User: The target is an HTH DNA binding protein.

Target sequence: MATDVNPAGYIETVPVRPHTDQQSRDAAAEEMRAEMARRKVGMNELARRIGKDPKWVQNRANGRTSITVEDIPLLAAGLGMSPQDLGHALVNQLPVIEL

Starting minibinder: SYLLNSVVKQAKSSRGSPEISKFVVDFLIFLARSELKTATPKERPLLEEIYDLAKELKGLLKRAQTDPSLYPKIDKNIESTHKVVIRLIKVQSQ

Backbone model:
């Protein structure tokens, strides 16, 4: 690797990798629950609005199943949010780089 | 779009994490596609370029999991994407 960047990509703001997959799912799930709480939409009601089994919603809201970008339009519609706002909220819950 | 700018910065921050960067880049692709639906003639070529760069970035990040020599290409791609996003913001501010 004669021309590679530094081995960890650690120059000025190299990302630290502090989380397991479950920790990332938990962070996204917590934001989903926060948006639901802010809008007073429970898991059963959200499921009803988007035509999904309540378990489908629970699995994403509790971090058992990853929230994918393909899920965002449906979840956002059920929450009365734009897909852009929901996706941005989820992205903002991801770990930040420590200098 | 300021949202696109924010997400490009997150792509840079997360590029060392396969799980996080996959979601961030998938969302960048989603945003570009979404804005293309209502793109003006001035916006369209810029959004198409952002879309193409984001698709390339997704492939590079996947390959970088086993080939770290790709990080210079990843960094160049992100820099290029950011420059196009800035041009798009200028167009949208007029």
């Amino acid at each position: 690797m004669a021309t590679d960047v530094n081995p960890a990509g650690y120059i000025e703001t190299v990302p630290v990798r502090p989380h397991t997959d479950q920790q990332s799912r938990d962070a996204a799930a917590e934001e989903m629950r926060a948006e639901m709480a802010r809008r007073k939409v429970g898991m059963n009601e959200l499921a009803r609005r988007i035509g999904k089994d309540p378990k489908w919603v629970q699995n994403r809201a509790n971090g058992r199943t990853s929230i994918t970008v393909e899920d965002i339009p449906l979840l956002a519609a059920g929450l009365g949010m734009s897909p852009q706002d929901l996706g941005h909220a989820l992205v903002n819950q991801l770990p930040v780089i420590e200098l | 779009s300021y949202l696109l700018n924010s997400v490009v910065k997150q792509a840079k921050s997360s590029r060392g994490s396969p799980e996080i960067s996959k979601f961030v880049v998938d969302f960048l692709i989603f945003l570009a596609r979404s804005e293309l639906k209502t793109a003006t003639p001035k916006e369209r070529p810029l959004l198409e370029e952002i879309y193409d760069l984001a698709k390339e970035l997704k492939g590079l990040l996947k390959r970088a999991q086993t080939d770290p020599s790709l990080y210079p290409k990843i960094d160049k791609n992100i820099e290029s994407t950011h420059k196009v996003v800035i041009r798009l913001i200028k167009v949208q501010s007029q």

Reply: All structures and outcomes here are computed predictions, not laboratory measurements.

User: What does R15A+F27N do to the binder?

Reply: It ranks far lower than the start, which remains the running best. Binder Arg15, in a loop, has no lasting target contact, but Phe27 on helix 2 lies against target Gln84, Gly87, His88 and Val91. The variant has no reliable placement, plausibly because a small, polar asparagine covers that patch poorly.

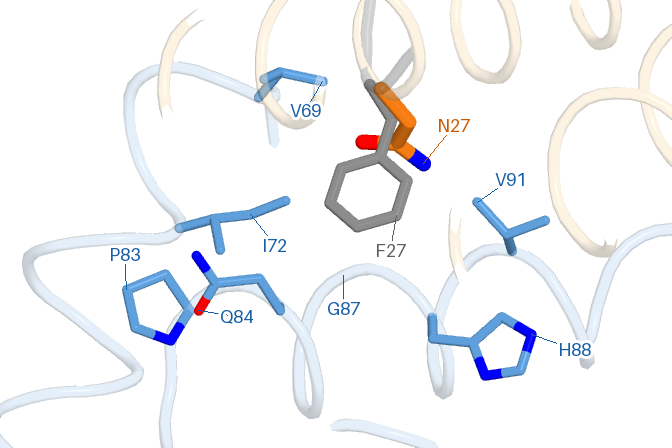
F27N overlaid on the earlier pose, with the old side chain gray, the new one orange, and target residues including Gly87 and Val91 blue. Throughout, dashed lines are the polar contacts of just the one model drawn; only those that persist from model to model count as bonds in the text.

User: How about P18Y+I20Q?

Reply: This pair is predicted to be advantageous and becomes the running best. On helix 2, Tyr18 grazes target Asp21, where proline had no steady contact. Ile20 rested on target Leu94 and Pro95; glutamine keeps Leu94, reaches His19 and hydrogen-bonds to the Pro95 backbone. The binder shifts, and its Ser17 and Glu19 gain hydrogen bonds to target Asp21. This edge seems to suit polar groups, though neither swap can take sole credit.

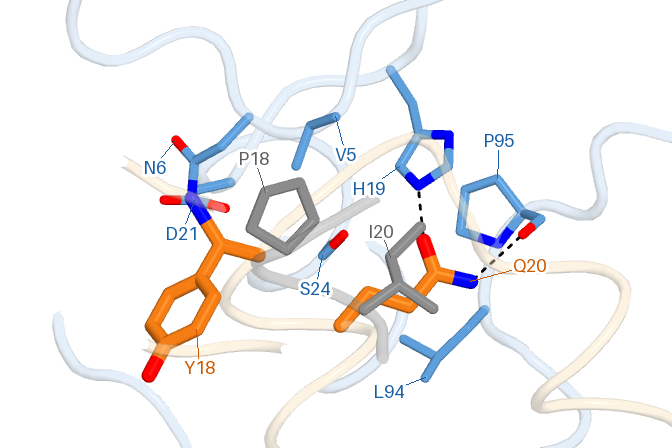
P18Y+I20Q with target His19, Asp21, Leu94 and Pro95.

User: And F23Y+F30H?

Reply: It ranks far below the running best. Both phenylalanines sit on binder helix 2: Phe23 meets target Thr68, Val69, Ile72, Leu90 and Val91, while Phe30 meets Val69, Pro83 and Gln84. No dependable complex emerges, suggesting that these largely nonpolar surfaces disfavor a hydroxyl, an imidazole or both.

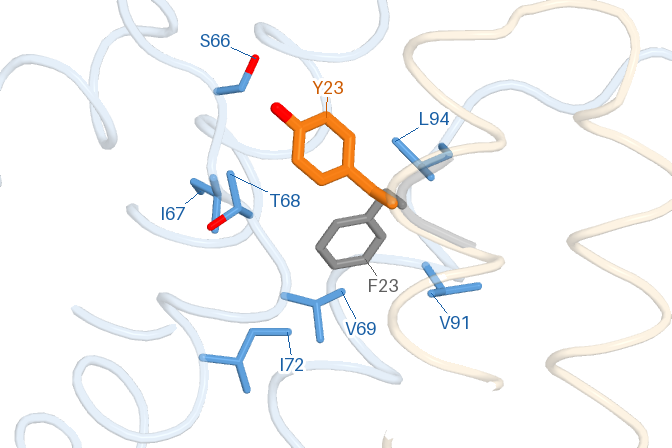
F23Y on the earlier pose, near target Thr68, Val69 and Ile72.

User: What happens with R15E+A64L?

Reply: The variant ranks lower and is dropped. Binder Arg15 skims target Ile97, and glutamate only brushes Ile97 and His19. Position 64, on helix 3, has no steady target contact either way. Binder Asp26 even moves away from the like-charged target Glu70, so the contacts do not explain the decline.

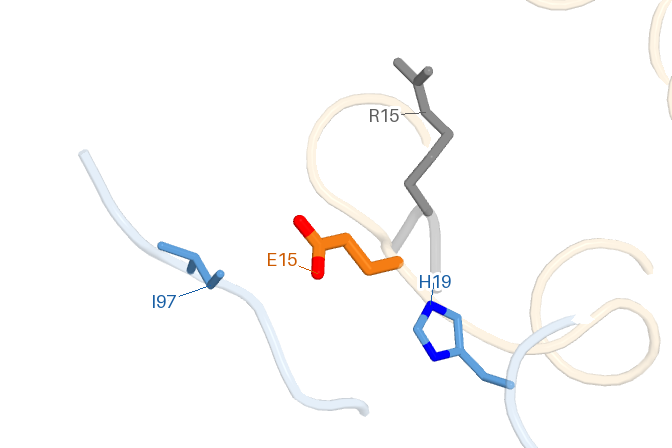
R15E with target His19 and Ile97.

User: How does E19N+F30L fare?

Reply: It is predicted to be very damaging. Binder Glu19, on helix 2, forms a salt bridge with target Arg25 and a hydrogen bond with Ser66; neutral asparagine loses both, though it bonds to Asp21. Binder Leu30 keeps target Val69 but misses Pro83 and Gln84. Lost charge pairing and reduced coverage probably outweigh a new hydrogen bond from binder Gln20 to target Ser24.

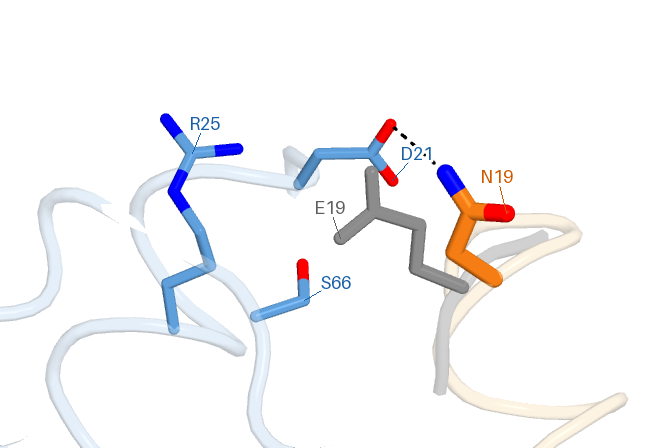
E19N with target Asp21, Arg25 and Ser66.

User: What about F23M+F27H?

Reply: That ranks far lower. The binder's two rings cover target Val69, Ile72, Gly87, Val91 and their neighbors, and the variant cannot be placed with confidence. Flexible methionine may fill the space less well, and histidine may be too polar.

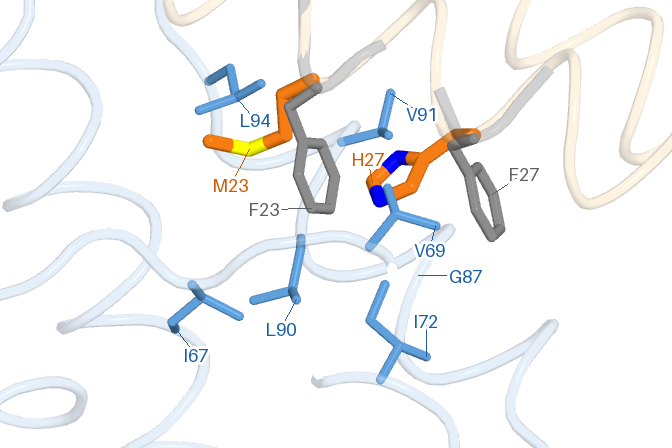
F23M+F27H on the earlier pose, beside target Ile72, Gly87 and Val91.

User: And Q20Y+F23N?

Reply: These swaps are predicted to be damaging. Binder Tyr20 touches target Ser24 and Leu94 and bonds to the backbone of Val91 instead of Pro95. Binder Asn23 trades the ring's broad nonpolar contact for a hydrogen bond to target Ser66, a bond that binder Glu19 loses. That looks like poor compensation for uncovering a hydrophobic patch.

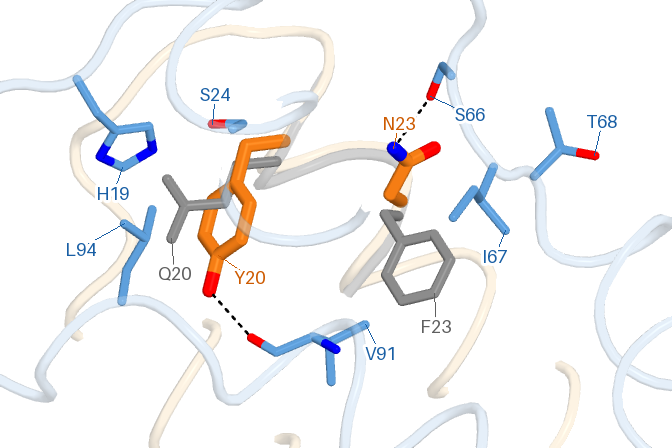
Q20Y+F23N with target Ser24, Ser66, Val91 and Leu94.

User: What comes of Q20L+F30I?

Reply: It ranks much lower, with no trustworthy bound arrangement. Leucine cannot make binder Gln20's side-chain hydrogen bond to target Pro95, and branched isoleucine may not span target Val69, Pro83 and Gln84 as Phe30 does. Either could be responsible.

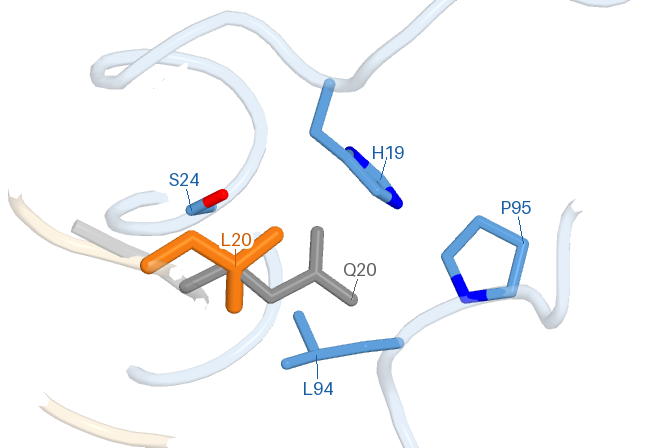
Q20L with target His19, Ser24, Leu94 and Pro95.

User: How about S6L+G16E?

Reply: The prediction is that it is strongly damaging. On binder helix 1, Leu6 still touches target His88 but lacks serine's hydrogen bond to it. In the loop, Gly16 grazed target His19, while glutamate only skims Pro15, Pro18 and Ile97. The binder shifts, its Gln10 and Glu19 losing hydrogen bonds to target Val91 and Asp21, respectively. The loop may need glycine's flexibility.

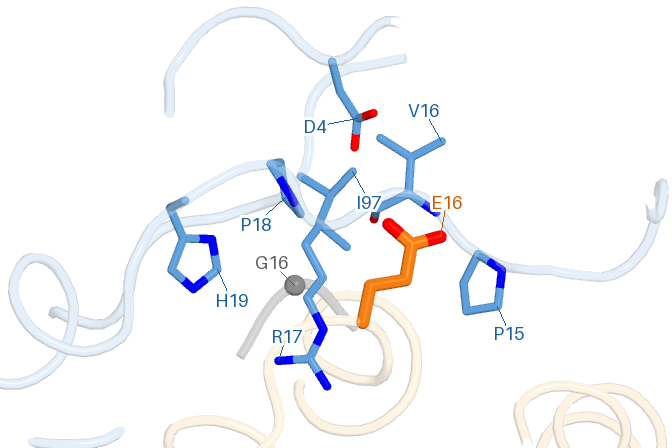
G16E with target Pro15, Pro18, His19 and Ile97.

User: What does Q20H+F27Q give?

Reply: A far lower ranking, and no clear docking position. Histidine may not reproduce binder Gln20's bond to the target Pro95 backbone. Gln27 puts an amide where a ring covered target Gly87 and Val91, probably a mismatch like the earlier asparagine.

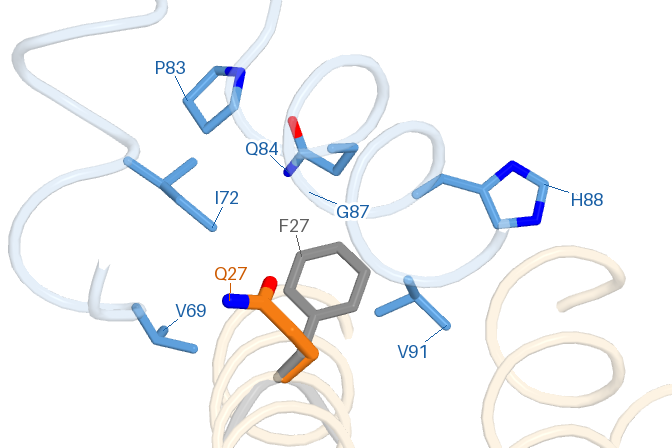
F27Q on the earlier pose, facing target Gln84, Gly87, His88 and Val91.

User: And V7A+F27P?

Reply: This variant ranks far lower, and its placement is uncertain. Binder Val7, on helix 1, only brushes target His88. Proline seems the likelier cause, since it removes the ring lying on target Gly87 and Val91 and could distort helix 2 by interrupting its backbone hydrogen bonds.

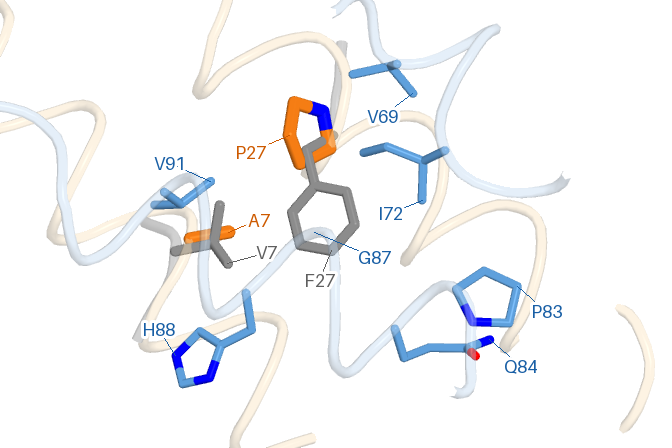
V7A+F27P on the earlier pose, with target Gly87, His88 and Val91.

User: What about S13N+F27L?

Reply: It ranks higher and is carried forward as the running best. Asn13, on binder helix 1, keeps serine's contact with target Val96 and adds a backbone-to-backbone hydrogen bond with Ile97. Binder Leu27 stays on target Gly87 and Val91 but leaves Gln84 and His88. As the binder shifts, its Arg15 also bonds to the target Ile97 backbone, its Gln10 switches its hydrogen bond from target Val91 to Pro95, and its Ser6 stops resting on target His88. A smaller hydrophobic residue may let the binder settle against the target's C-terminal tail, but the swaps' effects are not separated.

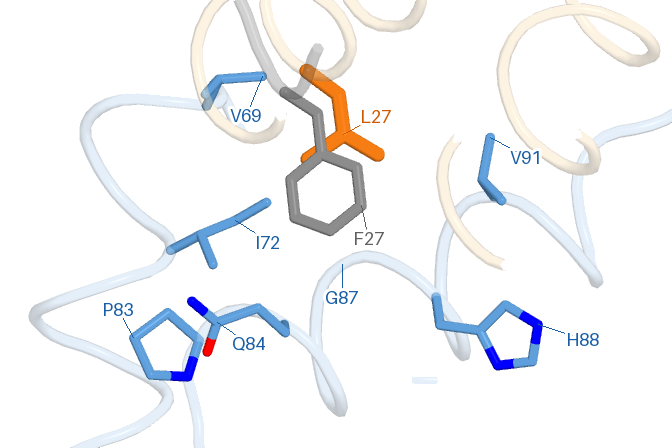
F27L with target Gln84, Gly87, His88 and Val91.

User: How does S17G+D26E compare?

Reply: It ranks far lower. Ser17, in the binder loop, hydrogen-bonds to target Asp21 and touches Ile97; glycine merely grazes Arg17, His19 and Asp21. On helix 2, Glu26 behaves like aspartate, touching target Val69 near the like-charged Glu70. The binder moves, and its Gln10 and Arg15 lose their bonds to target Pro95 and Ile97, so serine may help hold the loop in position.

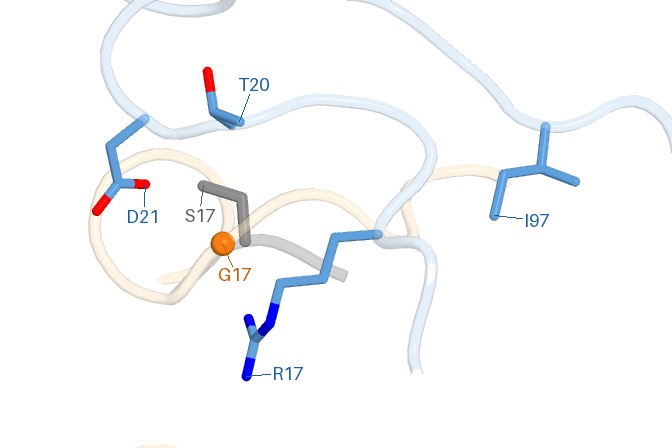
S17G with target Arg17, Thr20, Asp21 and Ile97.

User: And F23L+F30N?

Reply: The pair is predicted to be severely damaging, with no convincing complex. Binder Phe23 now nestles among target Ile67, Thr68, Val69, Ile72, Leu90 and Leu94, and Phe30 covers Val69, Pro73 and Pro83. Leucine may underfill the first site, and asparagine is probably too small and polar for the second.

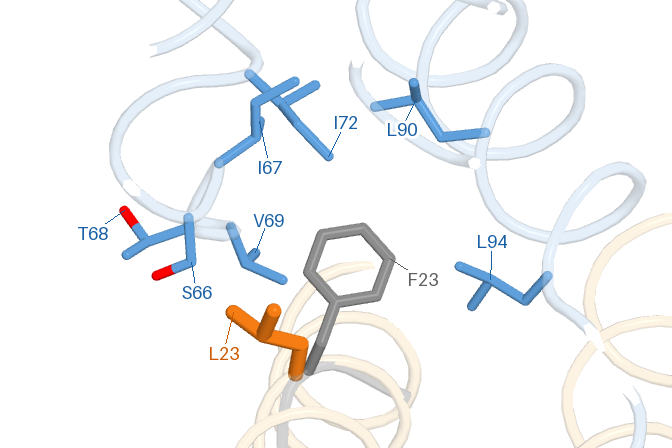
F23L on the earlier pose, among target Ile67, Ile72, Leu90 and Leu94.

User: What happens with Q20I+F23W?

Reply: It ranks much lower and finds no reliable position. Restoring isoleucine removes binder Gln20's hydrogen bonds to target Ser24 and Pro95. Tryptophan may be too bulky for the site around target Ile72 and Leu90; since the starting design docks with Ile20, the larger ring is the stronger suspect.

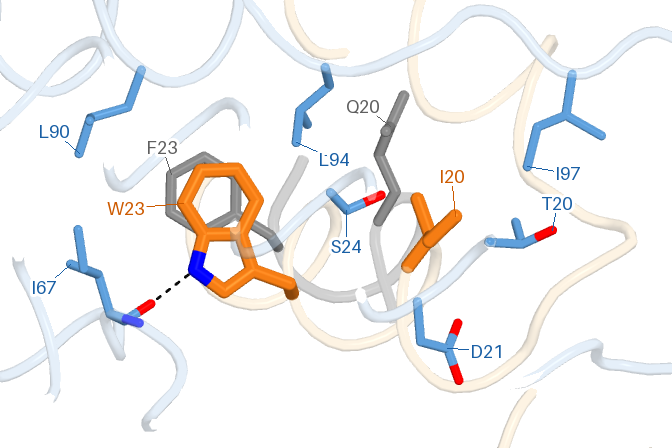
Q20I+F23W with target Ser24, Ile67, Leu90 and Leu94.

User: How about L3E+D26S?

Reply: It is predicted to be tolerated, ranking about level, so the running best stays. Leu3, on binder helix 1, touches target Gln84 and His88; glutamate keeps His88 but approaches the like-charged Asp85. Binder Ser26 keeps target Val69 and removes the charge near Glu70. One repulsion may simply replace another.

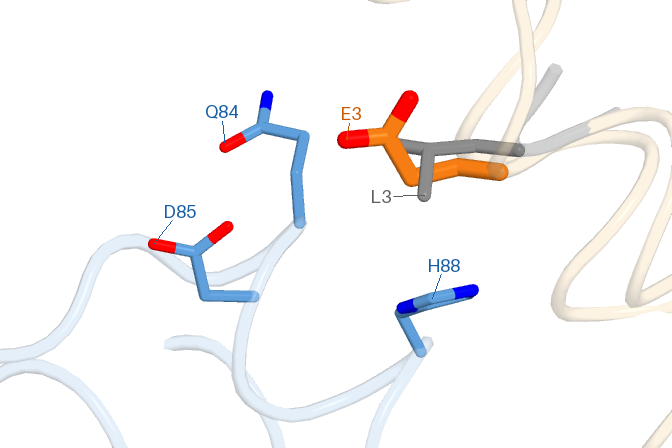
L3E with target Gln84, Asp85 and His88.

User: What does F23G+P68V do?

Reply: It ranks far lower, leaving the complex poorly defined. Binder Pro68, on helix 4, has no persistent target contact, though replacing it could affect the fold. More probably, glycine's lack of a side chain empties the site Phe23 fills among target Ile67, Ile72 and Leu90.

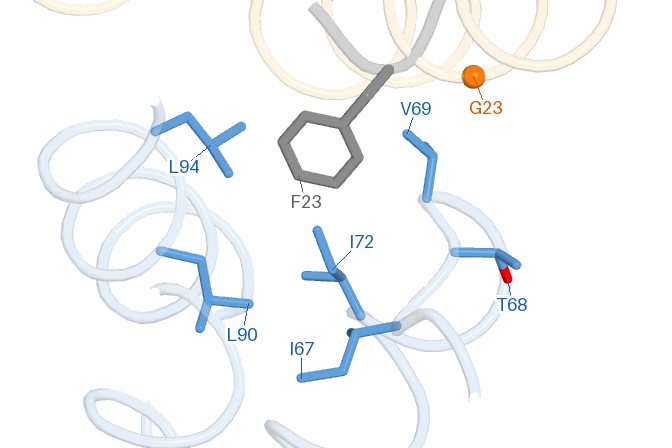
F23G with target Ile67, Val69, Ile72 and Leu90.

User: And Q10L+L27F?

Reply: This is predicted to be very damaging. Gln10, on binder helix 1, hydrogen-bonds to the backbone of target Leu94 and Pro95; leucine cannot, and rests on Val91 and Asn92. Binder Phe27 regains target Gln84 and His88, but the binder shifts, its Asn13 losing target Val96 and its Arg15 losing the bond to Ile97. The hold on the tail appears to matter more than the recovered ring contacts.

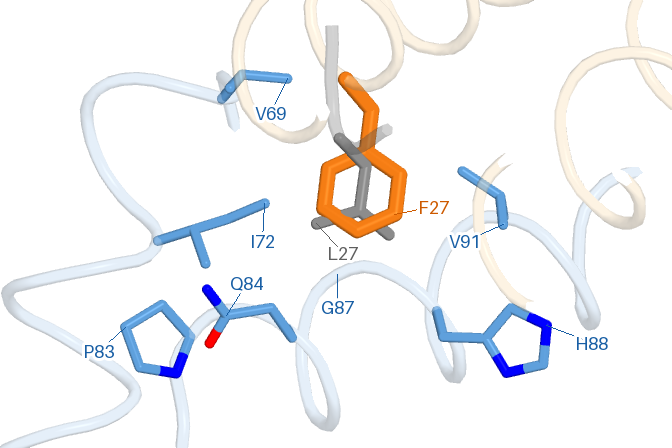
L27F with target Gln84, Gly87, His88 and Val91.

User: What about F23T+L27I?

Reply: It ranks far lower, without a credible placement. Threonine is probably too small and polar to replace binder Phe23 against target Ile72 and Leu90. Isoleucine stays hydrophobic, but branches nearer the backbone and may fit target Gly87 and Val91 less well than leucine.

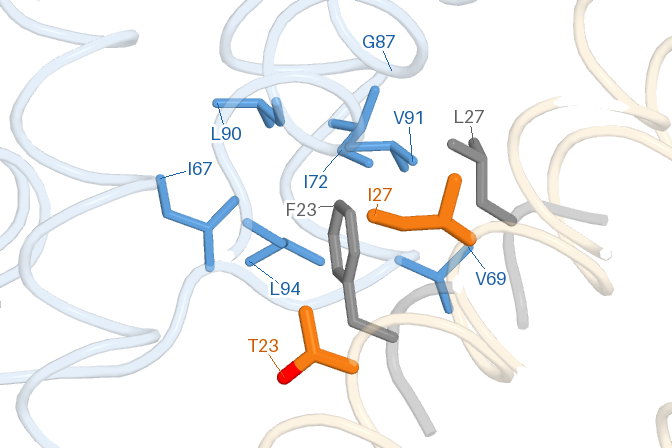
F23T+L27I on the earlier pose, with target Ile72, Gly87, Leu90 and Val91.

User: Which design ranks highest overall?

Reply: The one carrying S13N+P18Y+I20Q+F27L, which ranks far higher than the start and has a confidently predicted interface.

Its sequence: SYLLNSVVKQAKNSRGSYEQSKFVVDLLIFLARSELKTATPKERPLLEEIYDLAKELKGLLKRAQTDPSLYPKIDKNIESTHKVVIRLIKVQSQ

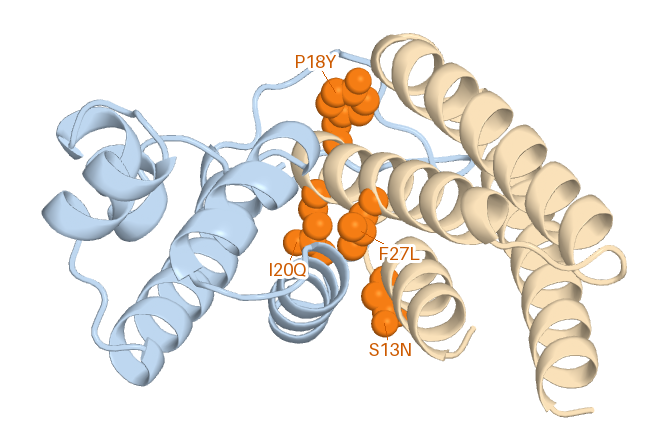
The whole final complex, with the target pale blue, the binder pale orange and the side chains changed from the start as orange spheres.

User: What does this target want from a binder?

Reply: The predictions favor a hydrophobic face on binder helix 2: Phe23 against target Ile67, Val69, Ile72, Leu90 and Leu94; Leu27 over target Gly87 and Val91; and Phe30 on target Val69, Pro73 and Pro83. Every variant replacing Phe23 or Phe30 ranks lower, although the swaps come in pairs, so individual preferences are inferences.

Beside that face, they favor polar partners. Binder Gln10 and Gln20 offer amides to the backbone of the target's tail, while the backbones of binder Asn13, Arg15 and Gly16 pair with target Ile97. Binder Ser17 bonds to target Asp21, and binder Glu19 complements target Arg25.

The predictions argue against shrinking, enlarging or adding polarity at binder position 23, smaller or polar residues at 30, polar residues or proline at 27, and removing the hydrogen-bonding or charged side chains at 10, 17, 19 and 20.